# Designing a minibinder against a SpoU-type methyltransferase

The target is a tRNA/rRNA methyltransferase SpoU type domain-containing protein from Bacteria candidate phyla.

Target sequence: MEIHIVLDNIRSAFNVGSIFRSADGAGSVKKIYLCGITTQIDNPKLDKTALGATEMIPSEYYDTTMEAIEELKEKGIPMYSVELTPDAQNFQDIKYPEKIALIFGHEKRGVDEEILKKVDKTVYIPMRGKKESLNVANCASIMLYEITRE

Starting binder: SEEEVRAMKQEMREKHQQGREEVEEFLRESDDPPDRAEVLSTFYDMEFVFLFFMELPDGANAAAAAILHDLFLALFQHLRDLMRELREAMARQ

Backbone model:
Amino acid sequence: MEIHIVLDNIRSAFNVGSIFRSADGAGSVKKIYLCGITTQIDNPKLDKTALGATEMIPSEYYDTTMEAIEELKEKGIPMYSVELTPDAQNFQDIKYPEKIALIFGHEKRGVDEEILKKVDKTVYIPMRGKKESLNVANCASIMLYEITRE
Amino acid sequence: SEEEVRAMKQEMREKHQQGREEVEEFLRESDDPPDRAEVLSTFYDMEFVFLFFMELPDGANAAAAAILHDLFLALFQHLRDLMRELREAMARQ
Repeated sequence: MEIHIVLDNIRSAFNVGSIFRSADGAGSVKKIYLCGITTQIDNPKLDKTALGATEMIPSEYYDTTMEAIEELKEKGIPMYSVELTPDAQNFQDIKYPEKIALIFGHEKRGVDEEILKKVDKTVYIPMRGKKESLNVANCASIMLYEITRE
Repeated sequence: SEEEVRAMKQEMREKHQQGREEVEEFLRESDDPPDRAEVLSTFYDMEFVFLFFMELPDGANAAAAAILHDLFLALFQHLRDLMRELREAMARQ
């Protein structure tokens, strides 16, 4: 498995650090793309939750998410957004490709609509319990579990 | 192994119950709506991971399940740290 993680304007440094930690735990994450307002790895707040994972997982900052998307398209890597949209498929009903980019969006707005138009597929994680929306770091960890569980 | 996943589930059950009890105690002590909302949101994040994990078969891949187990433990610790910090702030007022 070769997994790329695209962070489309993630607001919380805590969530970014948690995503790095989960990516390190999964062992199959090739690169994390830090886009737009997403914090860069020199932010001290990131260290509190990443616990050294930023040194283990390659990452790069992009002024816009579209730049990261275009790079992934040039590499021929399928791009899946994780978002509840009318055309999204249940994440457990998918056979995942060996190379994949997962796109996670802003905590309140989700993945930007312009980005959603350019991805190959959108998947969703069914809600459980009393949450109205799923935390983006939880989404990343659950997706990493599903893709690597075999 | 199934033994590893069962052990993770048992630990998570105990910590989920402990976290629920500690949150209920915090909510009895605090009347501040932003503080209550932050604590509840954190607990519900942890509970979501817990509920998802409990639905996994015991035969699930233990290395992959460890990703979720680690997340749960981090959320549990964060919840407790958060409540401690908010109580300390209340005491200074």

Every structure and change in binding described here is computed rather than measured.

## 1. N61->V and L68->A

What happens when the starting binder loses N61, which hydrogen-bonds to the backbone of target R149, and L68, which rests against target S141, I142 and Y145?

Predicted binding is greatly reduced, so the starting binder remains the parent sequence, the best design so far. No reliable pose emerges. Valine has no side-chain hydrogen bond to offer and alanine fills less space than leucine, so either mutation could be responsible.

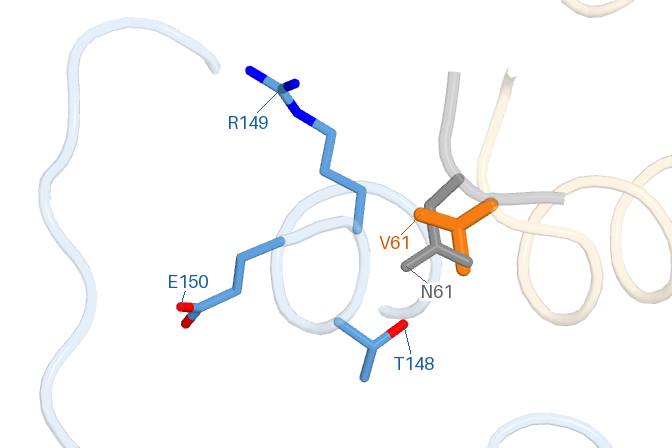
N61->V beside target T148, R149 and E150, with the old side chain gray, the new one orange and target residues blue. The close-ups each come from a single predicted structure, whose polar contacts are dashed; the text counts only contacts that most of the models share.

## 2. I67->E

Can glutamate replace I67, which reaches from binder helix 3 to target S22, A26, S141 and L144?

This variant has sharply reduced predicted binding and cannot be placed with confidence. A charge is probably costly to bury in this largely nonpolar pocket.

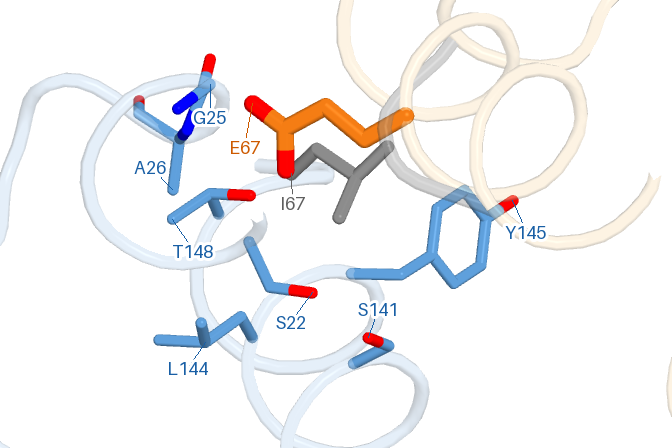
I67->E among target S22, A26, S141 and L144.

## 3. N61->E and I67->V

What if valine takes the place of binder I67 in that pocket, while loop residue N61, next to target R149, becomes glutamate?

Predicted binding is again greatly reduced. With no dependable pose, contacts cannot explain the loss or divide it between the mutations.

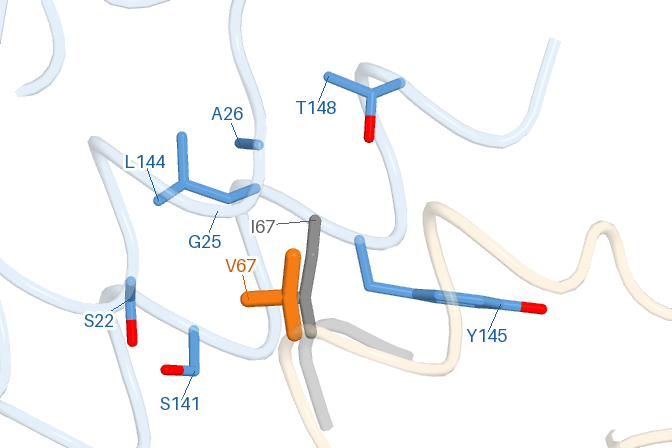
I67->V with target S22, A26, S141 and L144.

## 4. I67->V

How does valine fare alone, where binder I67 spans target S22, A26, S141 and L144?

Predicted binding is reduced. V67 touches target S22, G25 and A26 but no longer S141 or L144, suggesting it is too short to bridge the pocket. The larger loss in variant 3 implies that N61->E adds a cost there.

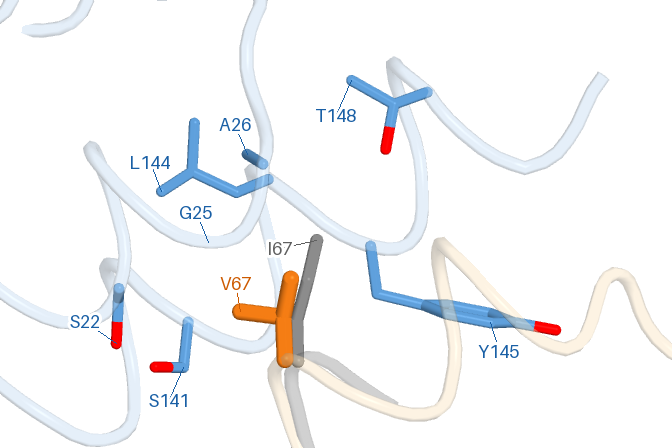
I67->V near target S22, G25, A26, S141 and L144.

## 5. F52->K and E55->N

On binder helix 2, F52 contacts target F91, R128, I142 and Y145, and E55 forms a salt bridge with that same arginine. What comes of replacing both?

The result is greatly reduced predicted binding and an uncertain pose. Lysine probably suits the hydrophobic patch poorly, and neutral asparagine cannot keep the salt bridge, but their effects are not separated.

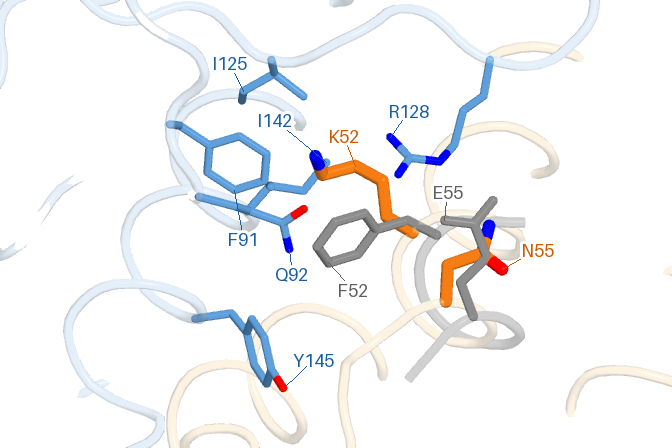
F52->K and E55->N laid onto the parent sequence's pose, near target F91, R128, I142 and Y145.

## 6. F48->H and I67->M

Binder F48, on helix 2, lies against target I125, M127, R128, L134 and I142. How does histidine do there, together with methionine for binder I67 between target S22, A26, S141 and L144?

The pair reduces predicted binding. H48 keeps only target L134 from the old patch and hydrogen-bonds to N138, while M67 trades target S141 for Y145. Flexible methionine may fill the pocket less snugly, though histidine could also contribute.

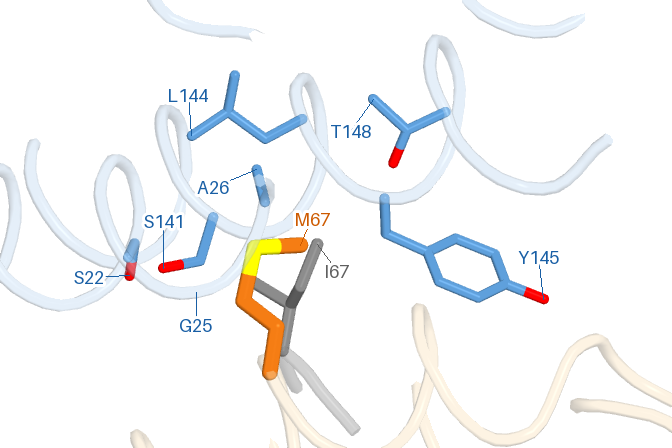
I67->M beside target S22, A26, L144 and Y145.

## 7. F48->S and A74->G

What if binder F48 gives up that broad patch around target L134 to become serine, and A74, which only grazes target R21 from helix 3, becomes glycine?

Predicted binding is improved, and both mutations enter the parent sequence. S48 hydrogen-bonds to target N138, while G74 makes no lasting contact. A small polar residue may let helix 2 settle more comfortably, although H48 makes a similar bond in a losing variant, and glycine may share the credit.

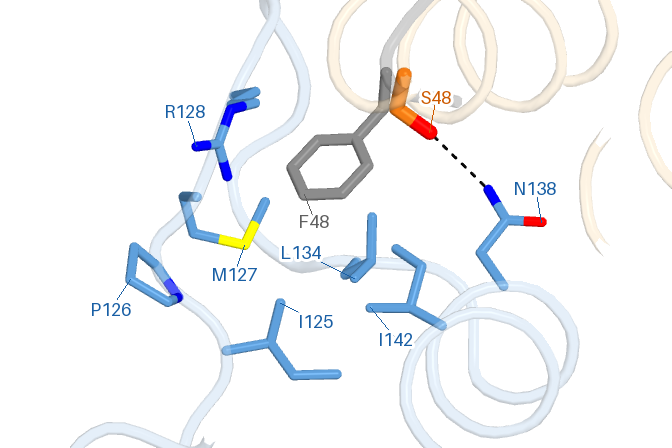
F48->S with target M127, R128, L134, N138 and I142.

## 8. A60->R and N61->K

In the binder's loop, A60 brushes target Y145 and N61 bonds to the backbone of target R149. How do positive charges fare here?

Predicted binding is strongly reduced, and no trustworthy pose is found. Repulsion from target R149 is plausible, but there are no contacts to confirm it.

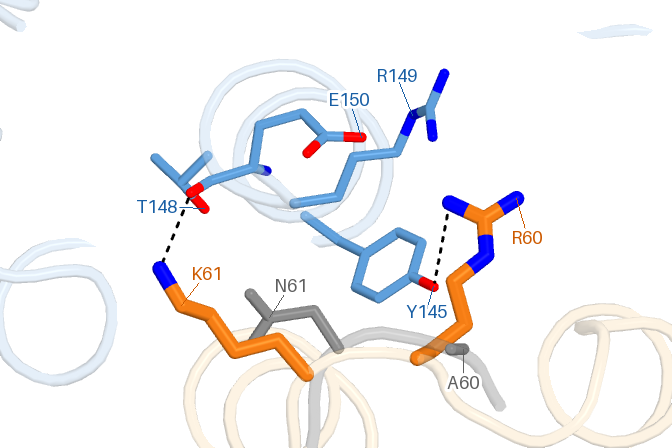
A60->R and N61->K near target Y145, R149 and E150.

## 9. L75->W

What does tryptophan do in place of L75, which leans on target F14 from binder helix 3?

Predicted binding is greatly improved, and W75 joins the parent sequence. It keeps target F14, extends to N135 and N138, and hydrogen-bonds to N138. The broad indole ring and its NH donor probably suit this mixed aromatic and polar surface, outweighing a hydrogen bond lost between binder D45 and target N135.

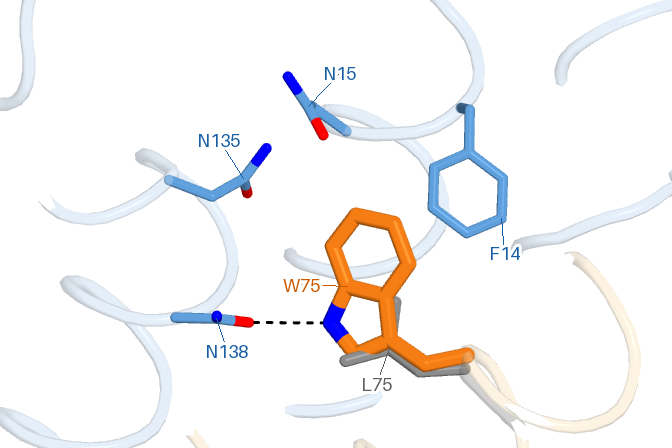
L75->W among target F14, N15, N135 and N138.

## 10. L51->D

Binder L51, on helix 2, has no consistent target contact in the current parent sequence. Does an aspartate there matter?

Predicted binding is essentially unchanged, and the leucine stays. D51 finds no stable partner either, which probably explains the indifference.

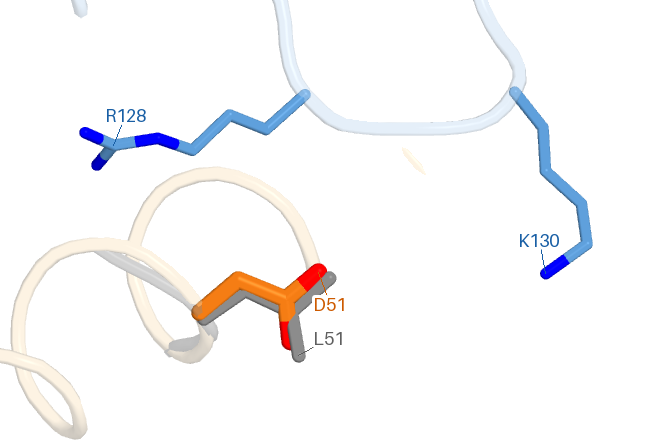
L51->D near target R128 and K130.

## 11. A60->L and D70->E

What follows from lengthening both binder A60, which skims target Y145, and binder D70, which forms a salt bridge from helix 3 to target R21?

Predicted binding is greatly reduced. L60 settles against target Y145 and E70 keeps the salt bridge, but binder N61 loses its packing with target R149, as does binder I67 with target L144. The longer side chains may nudge the binder out of place.

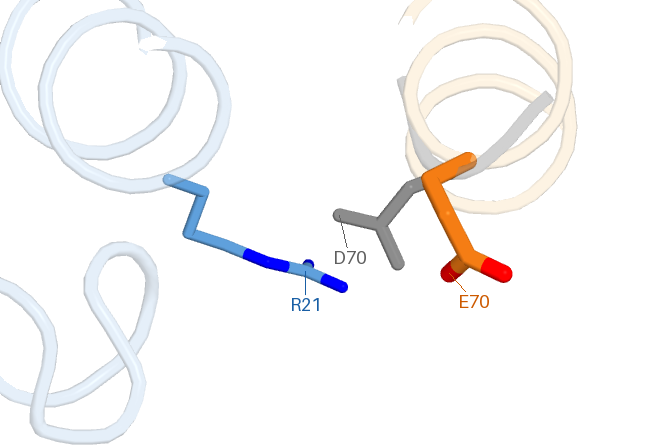
D70->E beside target R21.

## 12. S48->L and F52->I

Binder S48 hydrogen-bonds to target N138, and binder F52 covers target F91, I142 and Y145. How do aliphatic side chains compare?

They leave predicted binding sharply reduced. L48 meets target R128 and L134 but lacks the hydrogen bond, and I52 retains only target I142. Binder D45 and V49 also stop packing against target N135 and N138, respectively. Losing the ring, the hydroxyl or both probably loosens helix 2's fit.

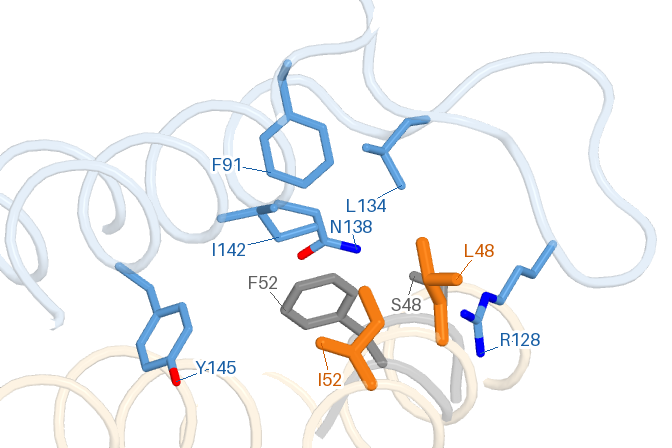
S48->L and F52->I with target F91, L134, N138, I142 and Y145.

## 13. I67->Y and L71->Y

What about tyrosines on helix 3, replacing binder I67 in its pocket and binder L71 against target N138 and S141?

Predicted binding is greatly reduced despite new hydrogen bonds. Y67 bonds to target S141 and reaches Y145, while Y71 bonds to target N138 and the backbone of A137. Binder D45 regains its bond to target N135, but binder S48 loses its bond to target N138 and binder L68 parts from target S141 and I142. The bulky rings seem to gain contacts at their neighbors' expense.

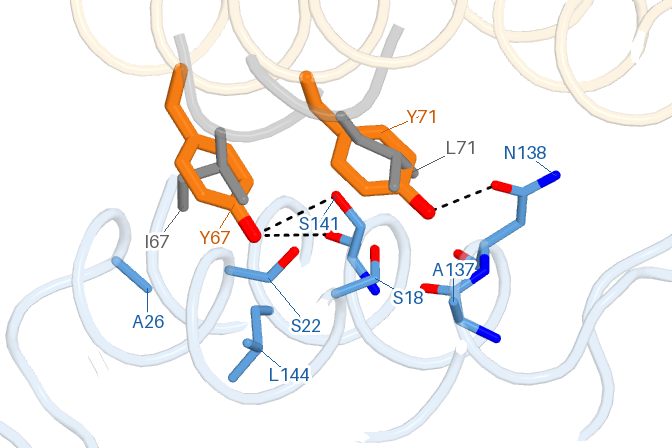
I67->Y and L71->Y among target S22, A137, N138, S141 and L144.

## 14. D45->E and S48->G

On binder helix 2, D45 pairs with target K131, touches N135 and bonds to N138 through its own backbone. What if it lengthens while binder S48, also bonded to target N138, becomes glycine?

Predicted binding is strongly reduced. E45 keeps the old contacts and adds a hydrogen bond to target N138, whereas G48 has no persistent contact. Glycine removes the hydroxyl and may destabilize the helix, though a cost from glutamate cannot be excluded.

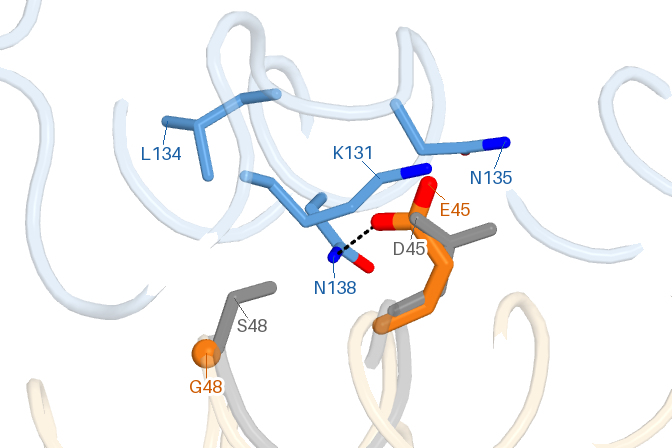
D45->E and S48->G near target K131, N135 and N138.

## 15. A64->V and H78->Y

On helix 3, binder A64 sits against target Y145 and R149, and binder H78 against target F14. What do larger residues bring?

This variant shows reduced predicted binding. V64 adds target T148 and Y78 keeps target F14, but packing is lost between binder N61 and target R149, and between binder I67 and target L144. Valine may act as a wedge, although it is not tested alone.

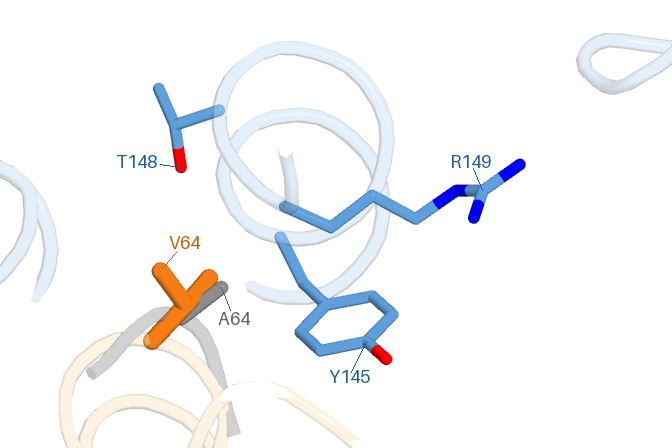
A64->V beside target Y145, T148 and R149.

## 16. V49->L and N61->D

Binder V49 touches target N138 from helix 2, and binder N61 lies against target R149 and bonds to its backbone. How do leucine and aspartate serve instead?

Predicted binding is improved, and both mutations are kept. L49 now contacts target I142, plausibly a better partner for a hydrophobic side chain. D61 stays against target R149 and hydrogen-bonds to the backbone of E150, despite that residue's nearby negative charge. Its asparagine-like shape may fit where valine, glutamate and lysine seem not to, but neither mutation can claim the gain alone.

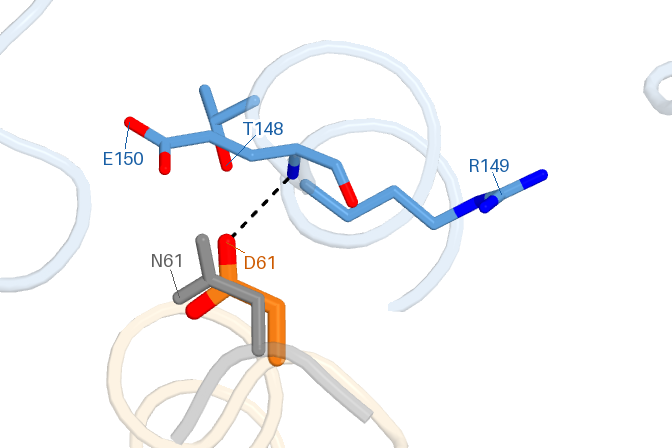
N61->D with target T148, R149 and E150.

## What does this target want from a binder?

The best design overall is variant 16, which carries F48->S, V49->L, N61->D, A74->G and L75->W. Its modelled interface is confident, and its predicted binding is greatly improved over the start.

Final binder: SEEEVRAMKQEMREKHQQGREEVEEFLRESDDPPDRAEVLSTFYDMESLFLFFMELPDGADAAAAAILHDLFLGWFQHLRDLMRELREAMARQ

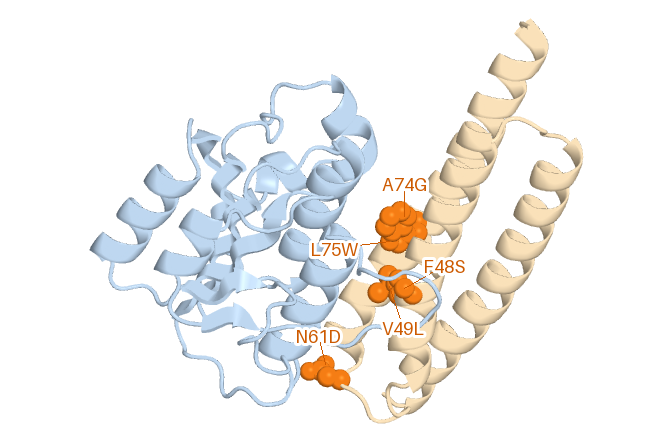
The final complex, with the target pale blue, the binder pale orange and side chains that differ from the start as orange spheres.

On binder helix 3, single mutations give the clearest lessons: the predictions favor tryptophan at 75, against target F14, N135 and N138, and isoleucine at 67, spanning target S22, A26, S141 and L144. Paired mutations suggest keeping a small A64 and leucines at 68 and 71.

On helix 2, also judging from pairs, they favor a small polar residue at 48 facing target N138, leucine at 49 against target I142, and an aromatic F52 against target F91 and I142. In the loop, position 61 appears to suit a short aspartate or asparagine. Binder D45, E55 and D70 supply salt bridges to target K131, R128 and R21, respectively, while position 51 tolerates aspartate.

The predictions argue against a negative charge or a shorter side chain at binder position 67. Less directly, they disfavor positive charges at 60 and 61, losing the ring at 52, and added bulk at 60, 64, 67 or 71, where new contacts come with the loss of existing ones.